The target was PrtN, a phage-related pyocin activator protein from Neisseriales, or possibly one domain of it: MSRTAFLLMAQYEKPLIPLESAAADFLGISARLAKERAAAGTLPFPTMRLADSQKAPRLVHVDDLAKWIDETREDARKQWERSQV

The starting binder was this nanobody: QVQLQESGGGLVQAGGSLRLSCAASGRTDLIEITGWFRQAPGKEREFVATIYWINGITYYTDSVKGRFTISRDNAKNTVYLQMNSLKPDDTAVYYCAAALKYYRYATSASDYDYWGQGTQVTVSS

Computed backbone of the complex, before any changes:
């Protein structure tokens, strides 16, 4: 478990985050668009359902969300560094 | 479905500048990444620059760093490539491309789902 994944789990108090929550908190897109992208596999992190049902919520594991956050943080730092003297 | 249209190419002297535009239409809400590629005669299409639509993070191939800037106008669904300090080696057909799927660096042409028709940039010495 990464440090980011640990902090995400501390914030959400669970290892699996509802897709709608992750989309609102980190992507700034609507729940409808988030579901469409999840079904198409185009989000920057994988999603899952724990039950074999279309009614089961889509979830994001904290490790997968953390991987994307950490990669984005690294890339944002590199871009910021390019703008410094 | 996404359609892309490039504009802004032309003939310019070395040391000059051009600004390319890539206007997107259709399901632009699905675009994750826009990239610019270029292809000189007899060469494979090569990566130039990429921008993520969600966060504006950018990447550049080494040969254009500090000279080219990719940017996006959120209101117009248009991505720009500002090309400064142009060199004869920059002569190519420039293509914009859009990916609907997330790729961290998106530097391969195979990462992109939709392509424009291309615009010619010619840099004379």
């Amino acid at each position: 478990m990464s440090r980011t994944a640990f902090l995400l789990m501390a914030q959400y108090e669970k290892p699996l985050i509802p897709l709608e929550s992750a989309a609102a908190d980190f992507l700034g897109i609507s729940a409808r668009l988030a579901k469409e992208r999840a079904a198409a596999g185009t989000l920057p992190f994988p999603t899952m359902r724990l039950a074999d049902s279309q009614k089961a919520p889509r979830l994001v594991h904290v490790d997968d969300l953390a991987k994307w956050i950490d990669e984005t943080r690294e890339d944002a730092r590199k871009q910021w560094e390019r703008s410094q003297v | 479905q996404v359609q892309l249209q490039e504009s802004g190419g032309g003939l310019v002297q070395a040391g000059g500048s051009l600004r390319l535009s890539c206007a997107a239409s259709g399901r632009t809400d699905l675009i994750e990444i826009t990239g610019w590629f270029r292809q000189a005669p007899g060469k494979e299409r090569e990566f130039v620059a990429t921008i993520y639509w969600i966060n504006g993070i950018t990447y550049y191939t080494d040969s254009v760093k500090g000279r080219f800037t990719i940017s996006r106008d959120n209101a117009k669904n248009t991505v720009y490539l500002q090309m400064n300090s142009l060199k004869p080696d920059d002569t190519a057909v420039y293509y914009c491309a859009a990916a609907l799927k997330y790729y961290r660096y998106a530097t391969s042409a195979s990462d992109y789902d939709y392509w424009g028709q291309g615009t010619q940039v010619t840099v004379s010495s």

The site was mostly helical. On one side, the target presented L33, E36 and R37, followed by a loop from G41 to P44. Its L27 and W68 offered hydrophobic surface, and a polar stretch carried E71, T72, E74, D75, A76, K78, Q79 and R82. The structures were all computed, and every effect on binding came from a calculation, not an experiment.

We number each chain sequentially, without an antibody scheme. In the binder's CDR1, R27 and E32 formed salt bridges with the target's E36 and R37. In CDR2, I54 rested on target L27, I57 lay against D75 and A76, and T58 hydrogen-bonded to Q79 and R82. In CDR3, K101 touched T42, Y102 covered P44 and W68, and R104 paired with E71, E74 and D75. A script chose the swaps, always making them in the best design so far, which we call the current lead.

Our calculations indicated that the first variant, E32G+T58Q+Y59N, disfavored complex formation. Glycine gave up the salt bridge to the target's R37. Q58 kept the backbone hydrogen bonds to Q79 and R82 but lost the threonine's other hydrogen bond to Q79, while position 59 stayed off the interface. Either loss might have mattered.

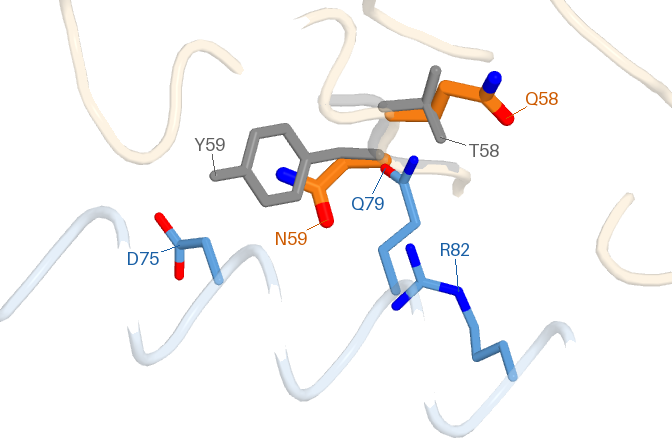
T58Q+Y59N is shown near the target's D75, Q79 and R82, with old side chains in gray, new ones in orange and target residues in blue. The close-ups each come from a single predicted structure, whose polar contacts are dashed; the text goes by what most predictions agree on, which may be fewer bonds.

Relative to the current lead, L30D+I31F+Y105F made a far poorer predicted binder, with no reliable placement on the target. The original residues had only brushed it: L30 and I31 near R37, and Y105 near D75 and K78. An aspartate close to the target's E36 might have been repelled, but such light contacts explained little.

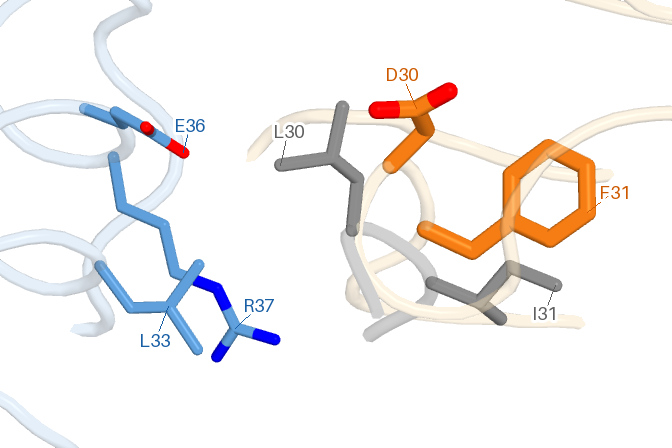
L30D+I31F is shown with the target's L33, E36 and R37.

By the model's reckoning, E32F+Y102V was a much weaker binder, and its pose was uncertain. It removed both the charge that paired with target R37 and the ring that covered P44 and W68. A short, branched valine probably could not span that surface.

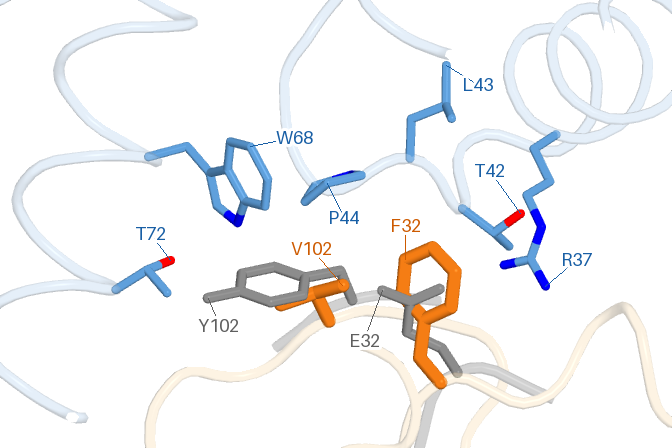
Y102V+E32F is shown among the target's R37, T42, L43, P44, W68 and T72.

The calculations indicated that E32D+Y102I strongly disfavored the complex, again leaving no dependable pose. Here position 32 kept its negative charge, though on a shorter arm. Both this variant and the previous one lacked the aromatic ring at 102, which suggested that it mattered, although neither isolated it.

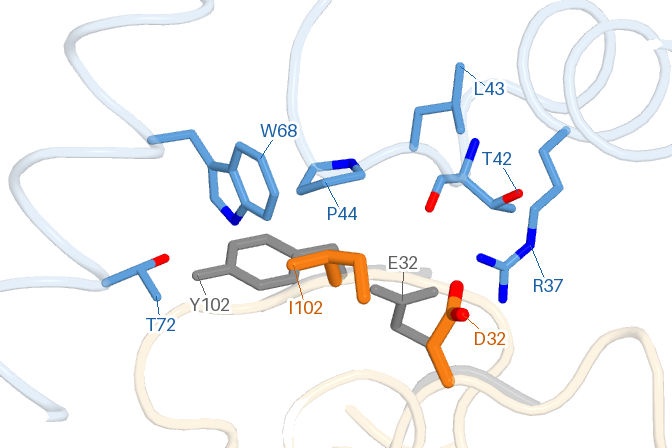
Y102I+E32D is laid onto the earlier design's pose, with target residues R37, T42, L43, P44, W68 and T72.

Compared with the lead, E32A+I54L+L100T gave a roughly equivalent predicted binder. Alanine lost the salt bridge to target R37, and Y102 slipped off W68. In exchange, L54 reached W68 as well as target L27, and T100 made a backbone hydrogen bond to R37. The salt bridge thus appeared replaceable. The starting design remained the lead.

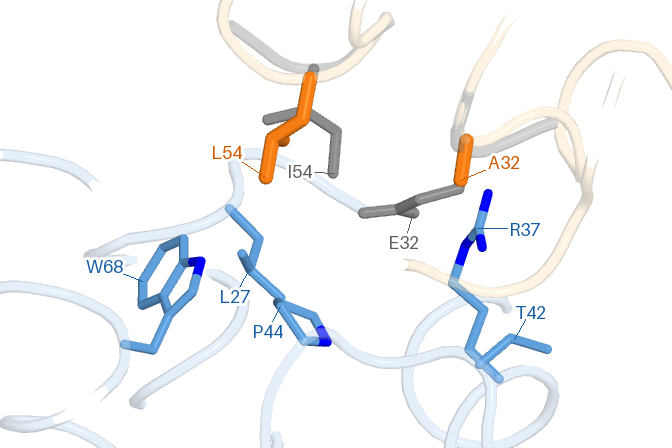
I54L+E32A is shown beside the target's L27, R37, T42, P44 and W68.

As the model saw it, E32S+I54F was a stronger binder. Serine traded the salt bridge for hydrogen bonds to the target's R37 and the backbone of T42. Where isoleucine had rested on L27 alone, phenylalanine spread across the target's L27, I29, R37, L43 and P44. The binder's D29 and L30 also settled against target L33 and R37, respectively.

There were costs: binder D29 approached the like-charged E36, T58 lost some hydrogen bonding, and K101 left T42. A small polar group by the loop and a broad ring on the hydrophobic patch plausibly outweighed them, though we could not divide the credit. This became the current lead.

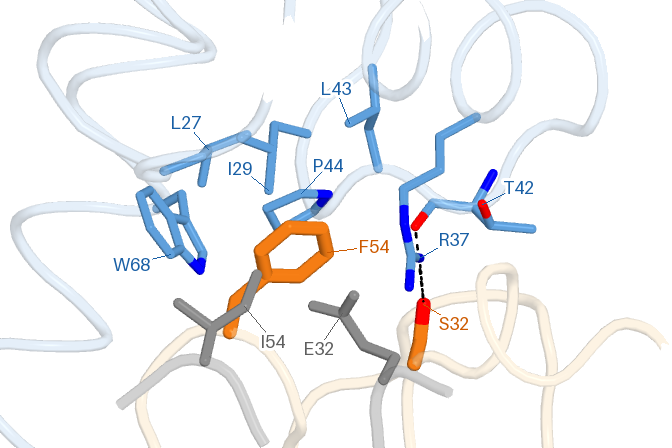
I54F+E32S is shown with the target's L27, I29, R37, T42, L43, P44 and W68.

Our calculations indicated that Y52D favored complex formation. Neither residue at this CDR2 position touched the target consistently, so the effect was presumably indirect. The binder's Y105 gained packing on D75, its L30 shifted from R37 and A40 toward E36, and its W53 left target I29. We carried this swap forward.

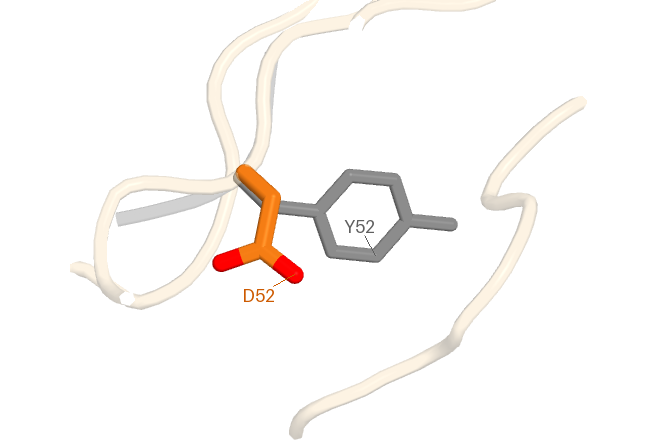
Y52D is shown with no target residue close enough to be drawn.

Relative to the new lead, N55H made a poorer predicted binder. Asparagine had hydrogen-bonded to the target's T72. Histidine bonded to the backbone of F26 instead and pressed against W68 and T72. The binder's G56 and R104 found new hydrogen bonds, but Y102 lost its hold on W68 and R104 lost its salt bridge to E74. The larger ring seemed to have displaced useful neighbors.

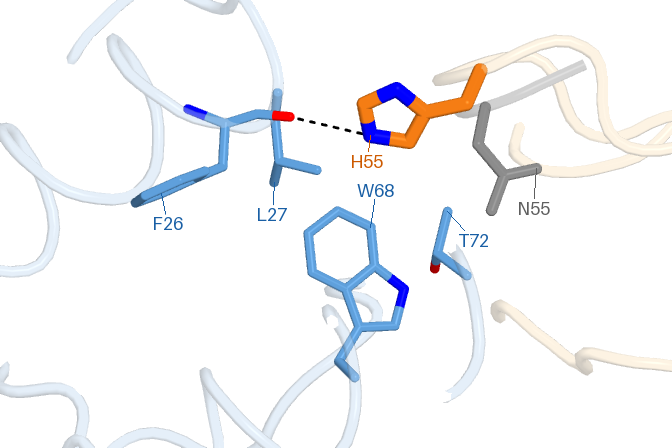
N55H is shown with the target's F26, L27, W68 and T72.

By the model's reckoning, N55H+L100V+K101N was far weaker than the lead. Histidine took up the same contacts as before. V100 leaned on target T42, while N101, like the lysine, only grazed the loop. Meanwhile, S32 lost its bond to T42, F54 left R37, and L30 left E36. The drop exceeded that of N55H alone, suggesting an added cost from the CDR3 swaps.

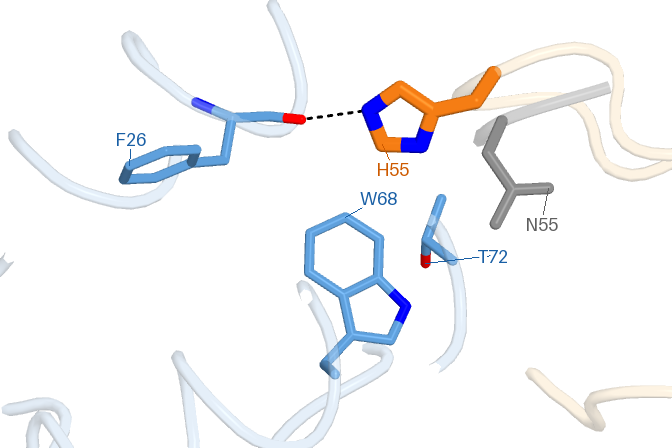
N55H is shown in this variant beside the target's F26, W68 and T72.

The calculations indicated that R27Y+S32Y+N55D greatly disfavored the complex, and no convincing pose emerged. The binder's R27 had paired with E36, S32 had bonded to R37 and T42, and N55 to T72. Tyrosine could not form that salt bridge and was probably too bulky for the serine's place, while D55 brought negative charge toward an acidic helix.

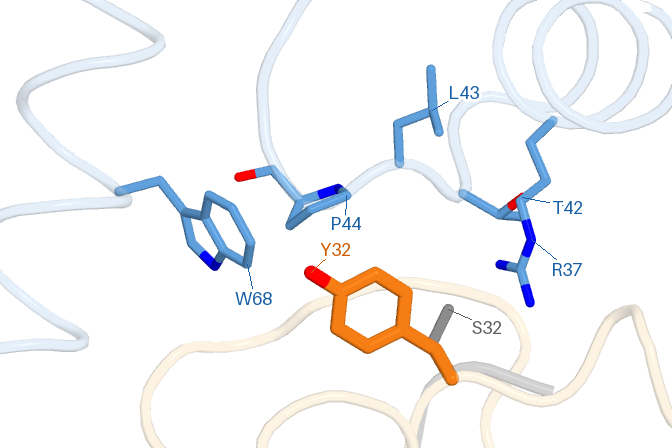
S32Y is laid onto the earlier design's pose, with the target's R37, T42, L43, P44 and W68.

Against the lead, F54A+I57N gave a far poorer predicted binder that could not be placed with confidence. Alanine removed the ring lying on the target's L27, R37 and P44, and asparagine put a polar amide where isoleucine had met D75 and A76. Losing nonpolar packing at both spots was a likely cause.

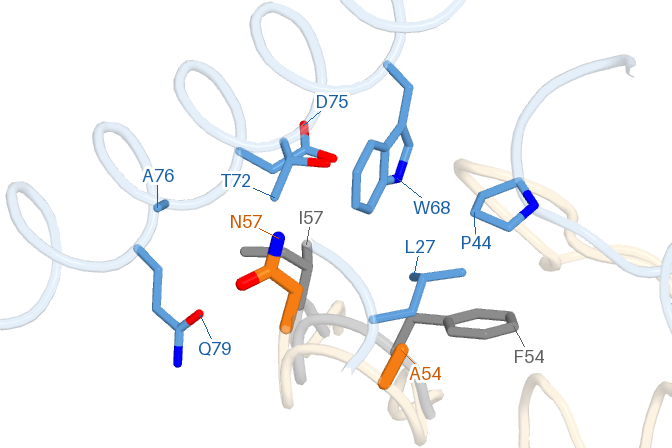
I57N+F54A is shown with the target's L27, P44, W68, T72, D75, A76 and Q79.

In the model, Y103L was about as good a binder as the lead. Although it sat between the interface residues Y102 and R104, position 103 made no lasting target contact with either side chain. We kept the tyrosine.

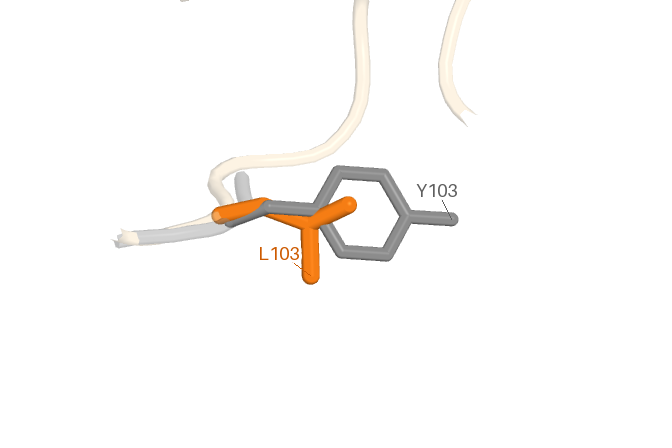
Y103L is shown with no target residue near enough to appear.

Our calculations indicated that Y105W was roughly neutral toward complex formation. Tryptophan preserved the packing on target D75 but dropped the tyrosine's hydrogen bond to it, so that bond appeared dispensable when a large ring remained. The lead stayed unchanged.

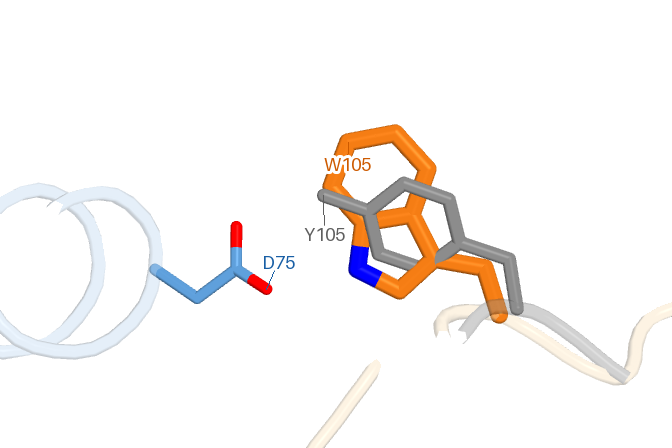
Y105W is shown against the target's D75.

Relative to the lead, L30S+I57L+R104P made a much poorer predicted binder. Serine lost the leucine's packing on target E36 and its backbone bond to R37. Proline abandoned the salt bridges to E71, E74 and D75, and may have constrained CDR3. L57 actually touched more of the helix, adding T72 and Q79, and W53 gained packing, but this did not compensate. The lost arginine was a natural suspect, though never tested alone.

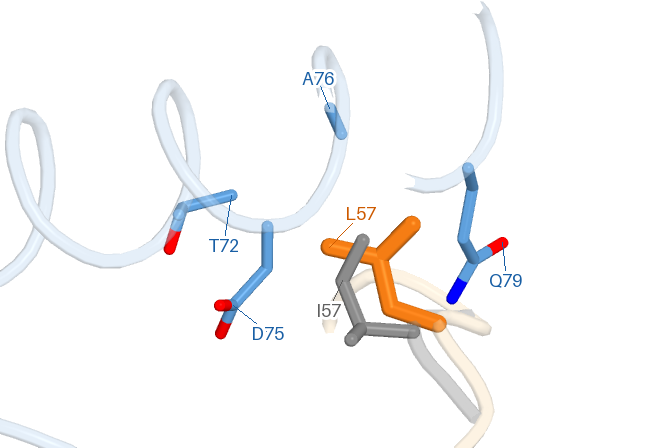
I57L is shown along the target's T72, D75, A76 and Q79.

By the model's reckoning, I33A+A109P+D111L was a stronger binder. None of these positions, in CDR1 and CDR3, held steady contact with the target before or after. Elsewhere, L30 regained packing on R37, and R104 moved near the like-charged K78. These shifts hardly explained the gain; altered loop shape was one possibility. This became the current lead.

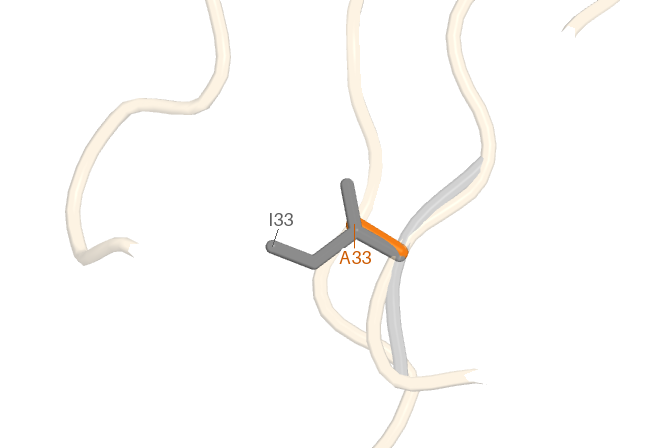
I33A is shown with no target residue within drawing range.

The calculations indicated that I57P+L100I strongly disfavored the complex. Proline retained contact with target D75 but lost A76, while I100 barely reached the target, much like the leucine. R104 gained hydrogen bonds, yet S32 lost its bond to T42, N55 its bond to T72, and L30 its packing on R37. Proline might have distorted CDR2 and shifted the whole fit.

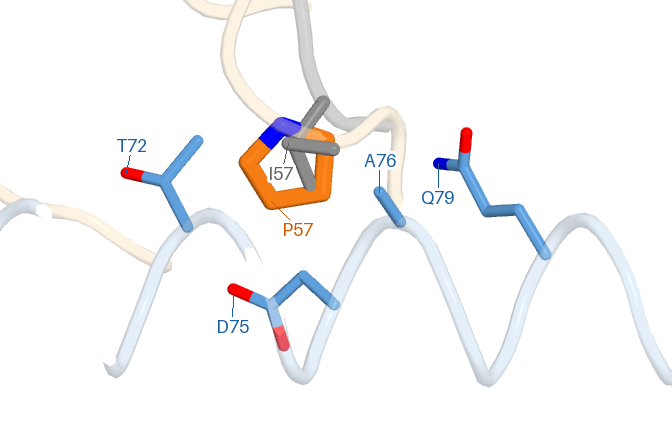
I57P is shown with the target's T72, D75, A76 and Q79.

Compared with the lead, L30V+S32N gave a far poorer predicted binder. Valine merely skimmed target R37, where leucine had packed and made a backbone hydrogen bond. N32 kept the bond to T42 and added one to R37, but F54 left P44 and N55 lost its bond to T72. An extra hydrogen bond apparently could not offset a looser fit elsewhere.

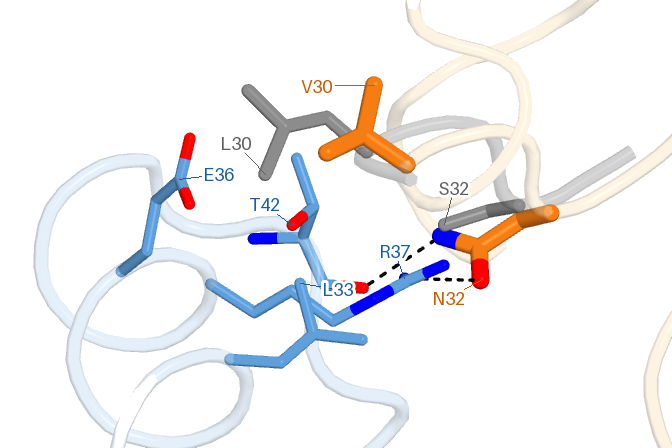
L30V+S32N is shown with the target's L33, E36, R37 and T42.

The best design overall therefore carried E32S+I33A+Y52D+I54F+A109P+D111L. It was predicted to bind far better than the start, with a confidently modelled interface, and its sequence was: QVQLQESGGGLVQAGGSLRLSCAASGRTDLISATGWFRQAPGKEREFVATIDWFNGITYYTDSVKGRFTISRDNAKNTVYLQMNSLKPDDTAVYYCAAALKYYRYATSPSLYDYWGQGTQVTVSS

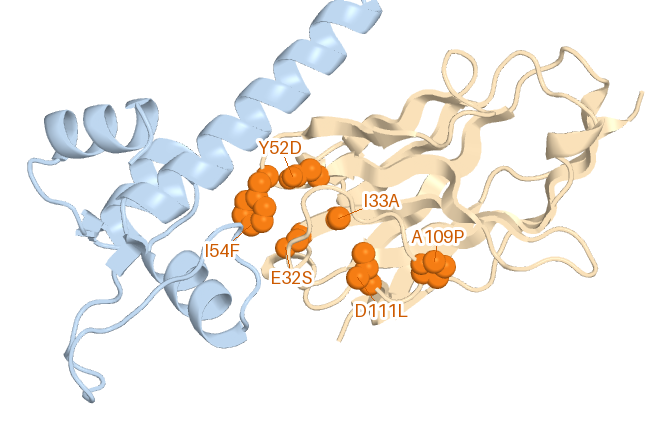
The whole final complex is shown with the target in pale blue, the binder in pale orange and the side chains that differ from the start as orange spheres.

So what did this target want? The predictions favored aromatic cover for its hydrophobic patch, with the binder's F54 on L27, R37 and P44, and Y102 on P44 and W68. In CDR1, they favored a small serine at 32 bonding to the T42 backbone, leucine at 30 against R37, and an arginine at 27 paired with E36. Along the polar helix, they favored a compact asparagine at 55 for T72, isoleucine at 57 for D75 and A76, threonine at 58 for Q79, arginine at 104 for the acidic residues, and tyrosine or tryptophan at 105. Swaps away from the interface, at 52 and jointly at 33, 109 and 111, also helped in the model.

The predictions argued against histidine at 55 and against variants that removed the ring at 102, shrank 54 or 30, put a bulky ring at 32, or placed proline at 57 or 104. Most of those swaps came in combination, so the individual preferences remained inferences, and whether any of these designs really bound was unknown.